# Side-chain replacements in an antibody Fv against a TOBE domain

The target was a TOBE domain-containing protein from *Hydrogenimonas* sp.

Target sequence: MNRIPATLTRIETFEGVSQLFFDADGTSLTMVGLELPKGAKVGATVTLGIKATHIIPARDIPEEMAISNALPVHIETIEKGHILSVVILRFDEIPLEAIVPADIFESLGLQENEKGYALFQASELSILEILP

Starting Fv, with heavy (HC) and light (LC) chains each numbered sequentially: VH: EVQLQESGPSLVKPSQTLSLTCSVTGDSVTFHHRSWIRKFPGNKLEYMGYIKLNGIAVYHPSLKSRISITRDTSKNQYYLQLNSVTTEDTATYYCARHSKGYWGQGTSVTVSS VL: DIVLTQSPATLSVTPGDSVSLSCRASQSIEVNLHWYQQKSHESPRLLIKYATKLLSGIPSRFSGSGSGTDFTLSINSVETEDFGMYFCQQGFSSSFTFGGGTKLEIK

Folding the sequences together gives this model.
Amino acid sequence: MNRIPATLTRIETFEGVSQLFFDADGTSLTMVGLELPKGAKVGATVTLGIKATHIIPARDIPEEMAISNALPVHIETIEKGHILSVVILRFDEIPLEAIVPADIFESLGLQENEKGYALFQASELSILEILP
Amino acid sequence: EVQLQESGPSLVKPSQTLSLTCSVTGDSVTFHHRSWIRKFPGNKLEYMGYIKLNGIAVYHPSLKSRISITRDTSKNQYYLQLNSVTTEDTATYYCARHSKGYWGQGTSVTVSS
Amino acid sequence: DIVLTQSPATLSVTPGDSVSLSCRASQSIEVNLHWYQQKSHESPRLLIKYATKLLSGIPSRFSGSGSGTDFTLSINSVETEDFGMYFCQQGFSSSFTFGGGTKLEIK
Repeated sequence: MNRIPATLTRIETFEGVSQLFFDADGTSLTMVGLELPKGAKVGATVTLGIKATHIIPARDIPEEMAISNALPVHIETIEKGHILSVVILRFDEIPLEAIVPADIFESLGLQENEKGYALFQASELSILEILP
Repeated sequence: EVQLQESGPSLVKPSQTLSLTCSVTGDSVTFHHRSWIRKFPGNKLEYMGYIKLNGIAVYHPSLKSRISITRDTSKNQYYLQLNSVTTEDTATYYCARHSKGYWGQGTSVTVSS
Repeated sequence: DIVLTQSPATLSVTPGDSVSLSCRASQSIEVNLHWYQQKSHESPRLLIKYATKLLSGIPSRFSGSGSGTDFTLSINSVETEDFGMYFCQQGFSSSFTFGGGTKLEIK
């Protein structure tokens, strides 16, 4: 589980669905869900979670894709397996892990130390903890 | 380590186009929202607009008809173009990164005959 | 458009005094209010994000408070380096706006 510290900046709720917005070191992230965690209020410092299998590494942000979240990253390491690759990305000071099909990731042509993006959906982002 | 530097003309004639460059070092221009902000005589600040990390620009409505913000990723630069300037566009122009409050030192532009 | 009204326009103080600067929004902006300092011949410097969150490297004598429409920047024991302009900025709407500023000057 990847962990991203952030500030909760906006909450919108309508008909049992909530959308939360966060600032993670100047990058805006969003989460959607059915229930608000206890203590979730605007201004809270939180730890966000995203599974490694839900991060989509990309060279560029697609202009014609309904993608909710994009983190600017550098590729740190690529551990190529037979079926899966483990890719370590760096968002500012924060390491992130992505697990992707090896052949598909290789087709991007991304190399270590190159810039890219970590893409993921709002429904795959969660609050792991709310700090006092 | 992150630095932003404005460059461009200090004097522009009315009805012409103001063109400014922000040169970015220590960071990728595609890695955060990149802003243009100006300070008028009398210490009034105006947030002119920004370009998102995906290349889509958002402009202040009062400027939308005459402003353009673009970038060149190969040069690690982004640009302000303001058309049909008047003496009311005389200001110090700043480029800025949204995160952590990184600003350039500013460039003074006078619009005068 | 969200209008930010700063008061007072000018605040004349002696070093060592404690001061409060006000920023009022024309509608609720929740906590989306940021504070900048600009000294003479310098670029603006971000002090506080989201009403209360002090940036790294900013002296602890600076603090922010408020939510909704009423916000305050406080400086506990003003130092000579603190004189200059202070601006609030809202990031609630896509049309970001600044307040008119407060000038902090030596008495």

All structures and binding effects described here were computed, not measured.

## Round 1: LC E30Q

LC E30, in CDR-L1, only grazed target T9, R10 and V42. With glutamine in its place, predicted affinity increased greatly, and the variant became the current lead.

LC Q30 packed against target R10 and V42 and hydrogen-bonded to the backbone of I11. Its neighbors engaged too: LC V31 reached target T9 and G43, and LC N32 bonded to the T9 backbone. Unlike a carboxylate, an amide can donate hydrogen bonds and carries no charge to repel nearby target E12, which probably let the loop settle against this strand.

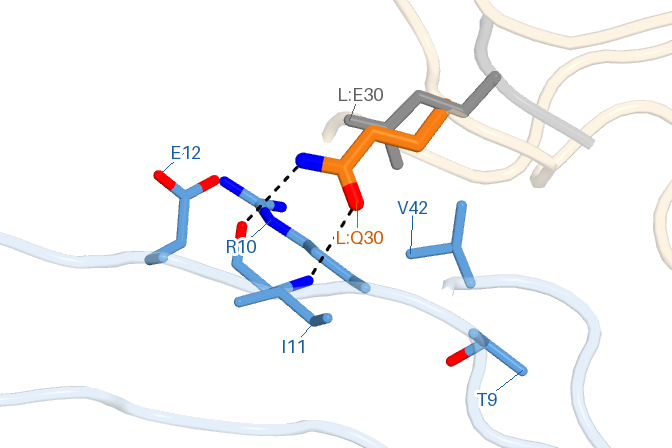
LC E30Q beside target T9, R10, I11, E12 and V42, with the old side chain gray, the new one orange and target residues blue. Throughout, dashed lines are the polar contacts of just the one model drawn; the text counts only contacts that most of the models share.

## Round 2: LC F96Y

LC F96, in CDR-L3, had no lasting contact with the target. Tyrosine was predicted to be neutral and was not kept. Its added hydroxyl found no target partner.

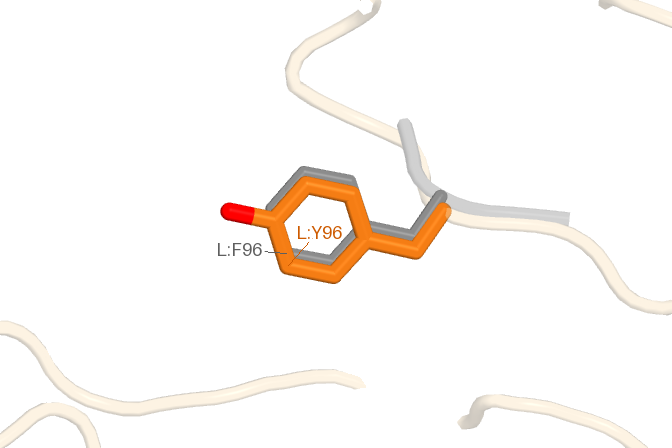
LC F96Y, with no target residue close enough to draw.

## Round 3: LC Y50S

The ring of LC Y50, in CDR-L2, lay against target T9 and D23. The serine variant ranked worse and was dropped. Serine merely brushed target T7 and T9, while LC K53 gained contact with T7. Lost packing may have contributed, as might leaving a small polar group poorly paired.

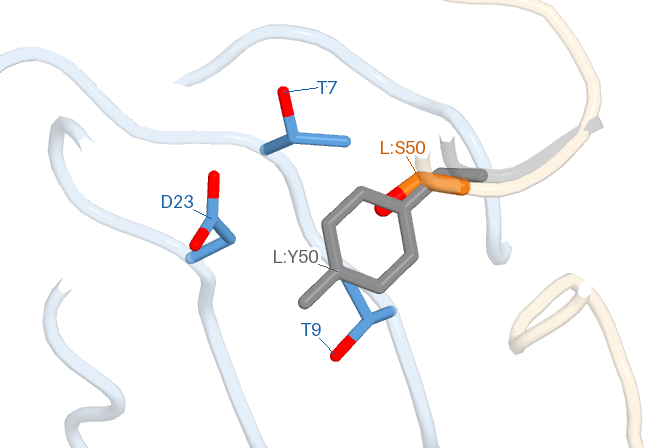
LC Y50S near target T7, T9 and D23.

## Round 4: LC Y50A

The same tyrosine, resting on target T9 and D23, was replaced with alanine. This variant came out level with the current lead in the prediction and was set aside. Its contacts matched those of serine, so losing the ring could not alone explain the previous result. A methyl group may be easier to shield from water than a hydroxyl, but the contacts did not distinguish them.

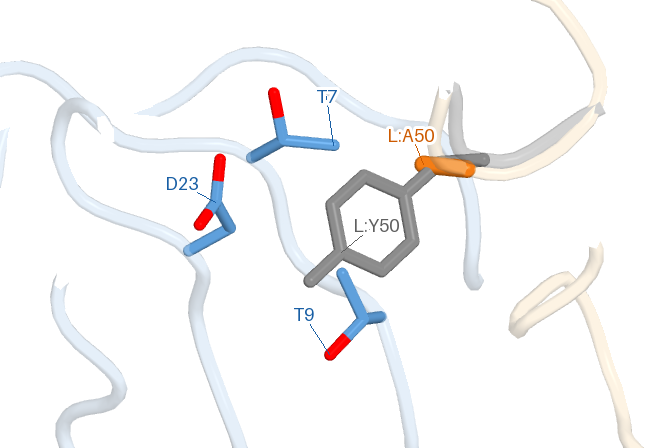
LC Y50A near target T7, T9 and D23.

## Round 5: HC S28A

HC S28, in CDR-H1, hydrogen-bonded to target K115. Alanine left predicted affinity essentially unchanged, and serine stayed. HC A28 still packed against the lysine, suggesting that the hydrogen bond was worth little, as is common where water competes.

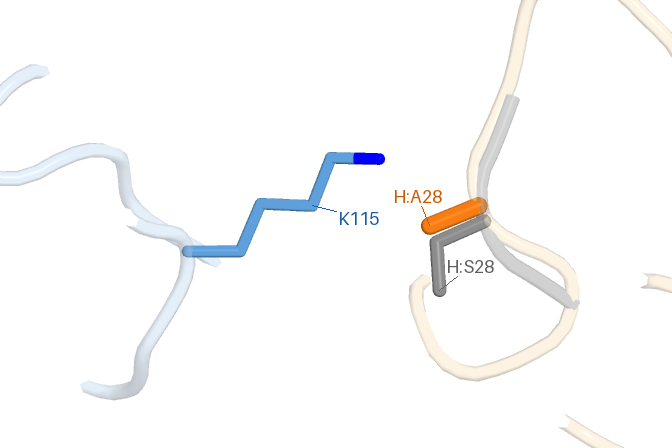
HC S28A beside target K115.

## Round 6: HC H33D

HC H33, also in CDR-H1, made no persistent target contact. Aspartate was predicted to be beneficial, and this variant became the current lead.

HC D33 did not engage the target either. Elsewhere, HC F31 regained packing on target V73, lost in round 1, and HC K100 lost packing on target D25. An effect on loop shape was possible, but the contacts offered no clear explanation.

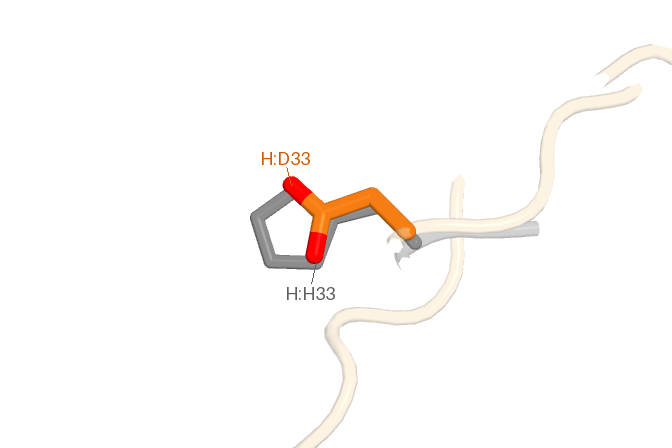
HC H33D, with no target residue within drawing range.

## Round 7: LC G91D

LC G91, in CDR-L3, had no stable partner on the target. Predicted affinity decreased with aspartate, so glycine was retained. The new residue also made no steady contact, and the salt bridge from HC K100 to target D92 disappeared. A charged side chain where there had been none may have disturbed the surrounding loops.

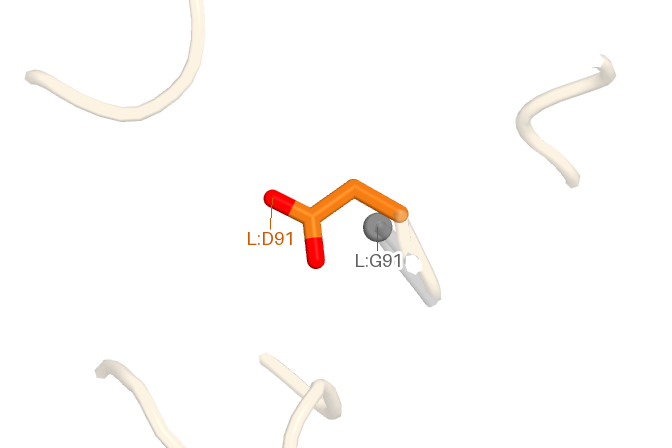
LC G91D, with no target residue near enough to show.

## Round 8: HC S99K

HC S99, in CDR-H3, packed against target G26. The lysine variant ranked about the same and was not adopted. It kept that packing and added a hydrogen bond to target S28, while HC K100 lost its salt bridge to target D92. Gain and loss may have cancelled.

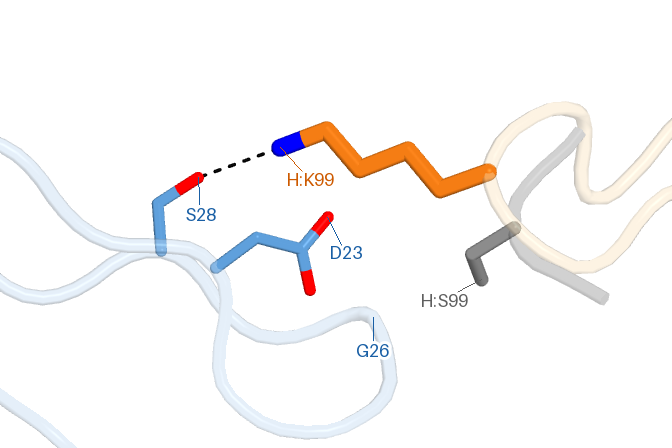
HC S99K near target D23, G26 and S28.

## Round 9: LC V31K

LC V31 nestled against target T9, V42 and G43. Lysine came out far behind in the prediction and was discarded. The complex could no longer be modelled with confidence, so no new contacts could be assigned. A long, charged side chain probably did not fit this snug site.

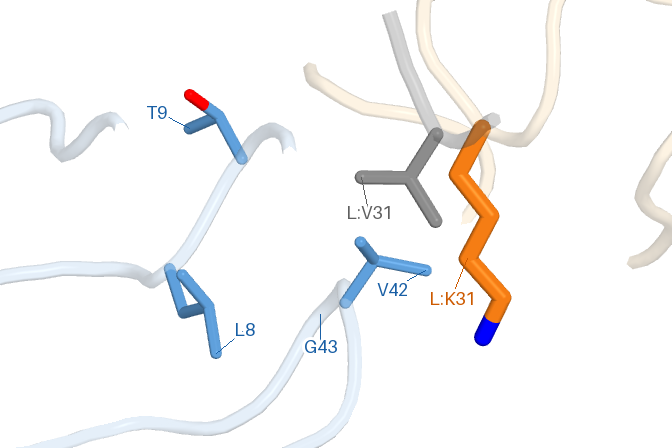
LC V31K laid onto the earlier design's pose, beside target L8, T9, V42 and G43.

## Round 10: LC F96Y

LC F96, still without a target partner, was replaced in the lead that now carried HC D33. The ranking again hardly moved, and phenylalanine stayed. As before, tyrosine made no lasting contact.

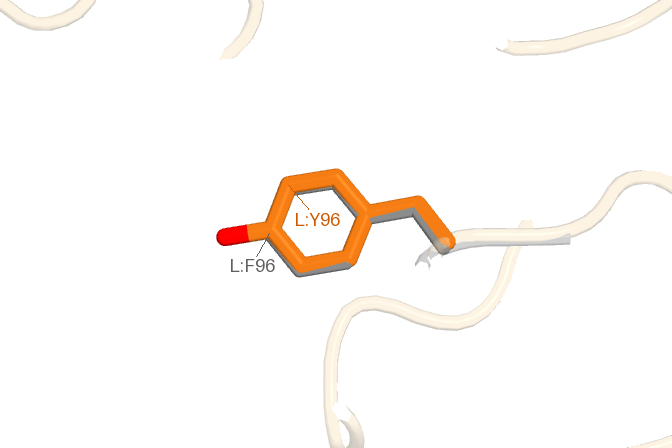
LC F96Y, without any target residue in drawing range.

## Round 11: HC A57T

HC A57, in CDR-H2, did not steadily touch the target. Threonine was neutral in the prediction and was not carried forward. It too stayed clear of the target, which likely explained the tolerance.

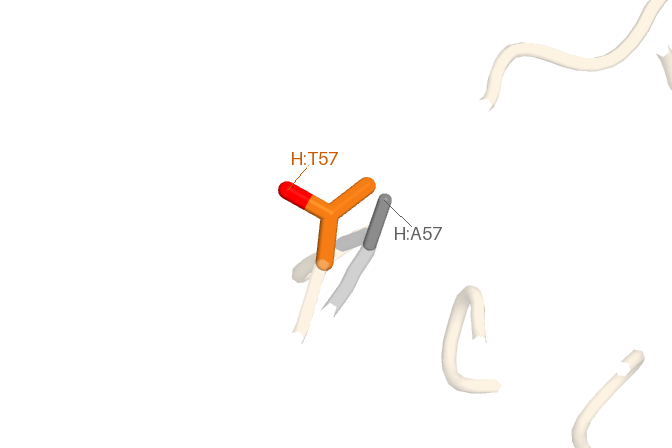
HC A57T, with no target residue close enough to appear.

## Round 12: HC S28A/HC N54F/LC K53N/LC F92Y

In the current lead, HC S28 grazed target K115 and HC N54 packed on target I61. LC K53 hydrogen-bonded to target T45 and the G43 backbone, while LC F92 packed on target R10 and held it through a backbone hydrogen bond. Together, the four replacements ranked far worse and were dropped.

HC A28 still grazed target K115, and HC F54 spread across target I61, I67, N69 and A70. LC Y92 kept its hold on target R10 and added a hydrogen bond to E12. LC N53, however, lost both of lysine's bonds and only brushed target T7. Its shorter reach was a plausible cause, though this combination could not isolate it.

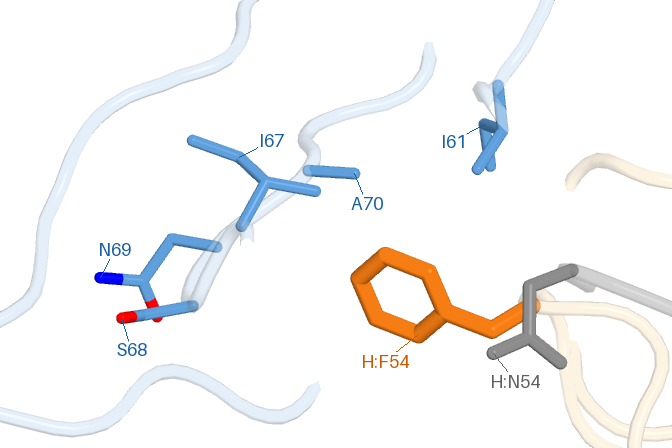
HC N54F near target I61, I67, S68, N69 and A70.

## Round 13: HC L53F

HC L53, in CDR-H2, packed against target I61. Phenylalanine was predicted to be deleterious, and leucine stayed. The ring touched target I61 and A70, but HC N54 lost I61, HC T30 lost its backbone bond to target Y117, and the salt bridge from HC K100 to target D92 broke. The extra bulk apparently displaced neighboring contacts.

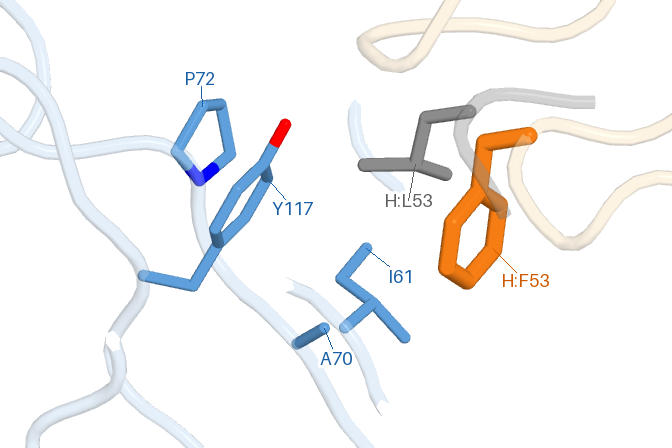
HC L53F among target I61, A70, P72 and Y117.

## Round 14: LC V31L

Leucine replaced the valine that packed on target T9, V42 and G43. Predicted affinity decreased sharply, and the current lead stood. As with lysine, no reliable binding arrangement emerged. Since leucine is uncharged and hydrophobic, size or shape was the likelier shared problem: the site seemed to need valine's compact, β-branched form.

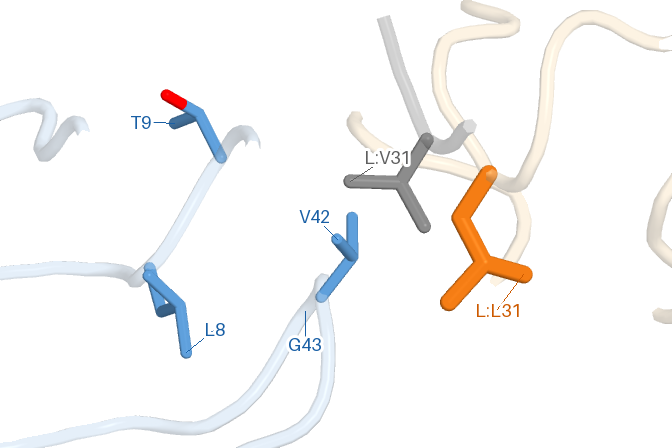
LC V31L beside target L8, T9, V42 and G43.

## Round 15: LC Q30E

LC Q30, which packed on target R10 and V42 and bonded to the I11 backbone, was returned to glutamate. The variant ranked far worse, so glutamine remained.

LC E30 only skimmed target T9 and V42. LC V31 and N32 lost their contacts with target T9, and LC F92 lost its backbone bond to target R10. This mirrored round 1 and supported the inference that the neutral amide seated several light-chain residues at once.

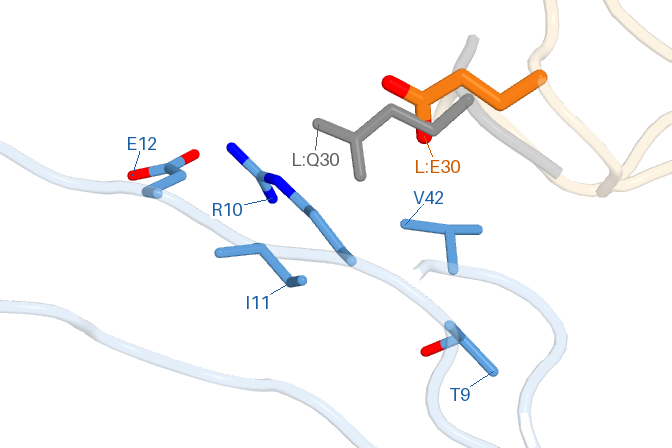
LC Q30E beside target T9, R10, I11, E12 and V42.

## Round 16: HC T30N/HC H98N/HC S99K/LC T52S

HC T30 hydrogen-bonded to target Y117, including through the backbone, and HC S99 packed on target G26. HC H98 and LC T52 had no steady target partners. The combination came out ahead in the prediction and became the current lead.

HC N30 preserved the bonds to target Y117, and HC K99 again added one to target S28. HC N98 and LC S52 stayed out of contact. HC F31 lost target H74, and HC K100 lost its salt bridge to target D92. Because HC S99K alone had been neutral, the gain presumably involved the other replacements, but the contacts did not reveal how.

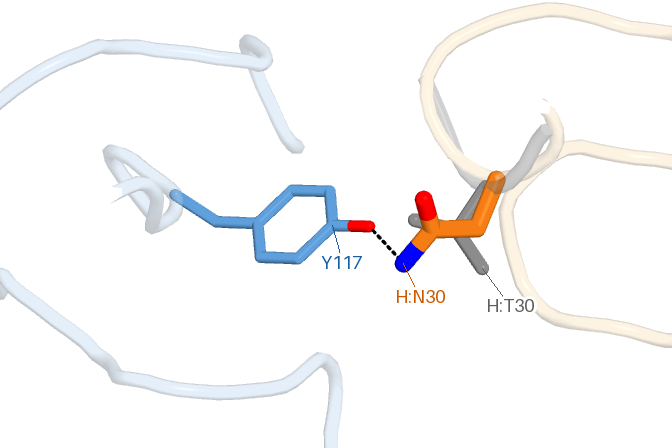
HC T30N beside target Y117.

## Round 17: HC N30D/HC V58Y/HC K99H/LC F96Y

HC N30 bonded to target Y117, and HC K99 engaged target G26 and S28. Neither HC V58 nor LC F96 made lasting contact. Predicted affinity was about the same with all four replaced, and none was kept.

HC D30 retained the bonds to target Y117 and added a salt bridge to K115, while LC K49 formed one with target D23. HC H99 lost the bond to target S28 and only grazed D23 and G26. Neither tyrosine engaged the target. The gains and losses may have offset each other.

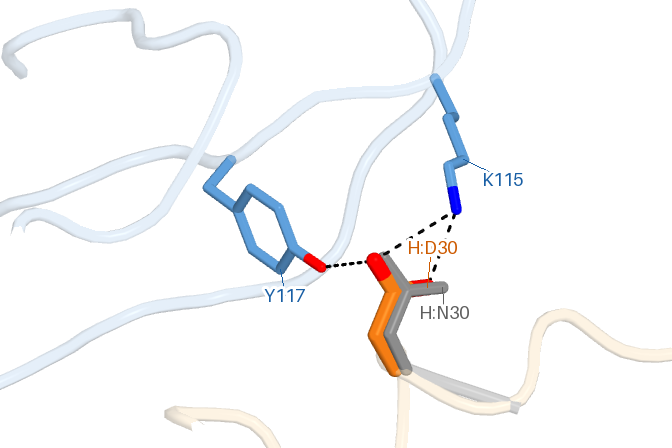
HC N30D beside target K115 and Y117.

## The final design

The best design was the lead from round 16, carrying HC T30N/H33D/H98N/S99K and LC E30Q/T52S. It ranked far better than the start, and its interface was predicted with confidence.

Final sequences: VH: EVQLQESGPSLVKPSQTLSLTCSVTGDSVNFHDRSWIRKFPGNKLEYMGYIKLNGIAVYHPSLKSRISITRDTSKNQYYLQLNSVTTEDTATYYCARNKKGYWGQGTSVTVSS VL: DIVLTQSPATLSVTPGDSVSLSCRASQSIQVNLHWYQQKSHESPRLLIKYASKLLSGIPSRFSGSGSGTDFTLSINSVETEDFGMYFCQQGFSSSFTFGGGTKLEIK

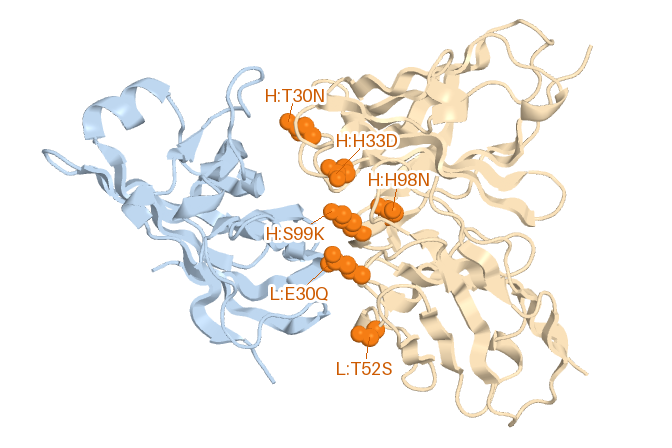
The whole final complex, with the target pale blue, the binder pale orange and side chains that differ from the start as orange spheres.

## What the target wants from a binder

The predictions most clearly favored a close fit of CDR-L1 to target T9, R10, I11, V42 and G43, with a neutral amide at LC 30 and compact valine at LC 31. LC N32 and F92 added backbone hydrogen bonds there. Lysine at LC 53 reached target G43 and T45 and seemed worth keeping, although it was never replaced alone. At LC 50, tyrosine or alanine was preferred over serine.

On the heavy chain, the modelled interface rested on a polar residue at HC 30 bonding to target Y117, HC F31 packing on target P72, K115 and Y117, and HC L53 and N54 lying against target I61. HC K99 and K100 met the target's D25–S28 stretch. Aspartate was favored over histidine at HC 33 despite making no steady contact.

The predictions argued against glutamate at LC 30, longer side chains at LC 31, aspartate at LC 91 and phenylalanine at HC 53. Added contacts did not reliably raise predicted affinity, particularly when existing ones were lost in exchange.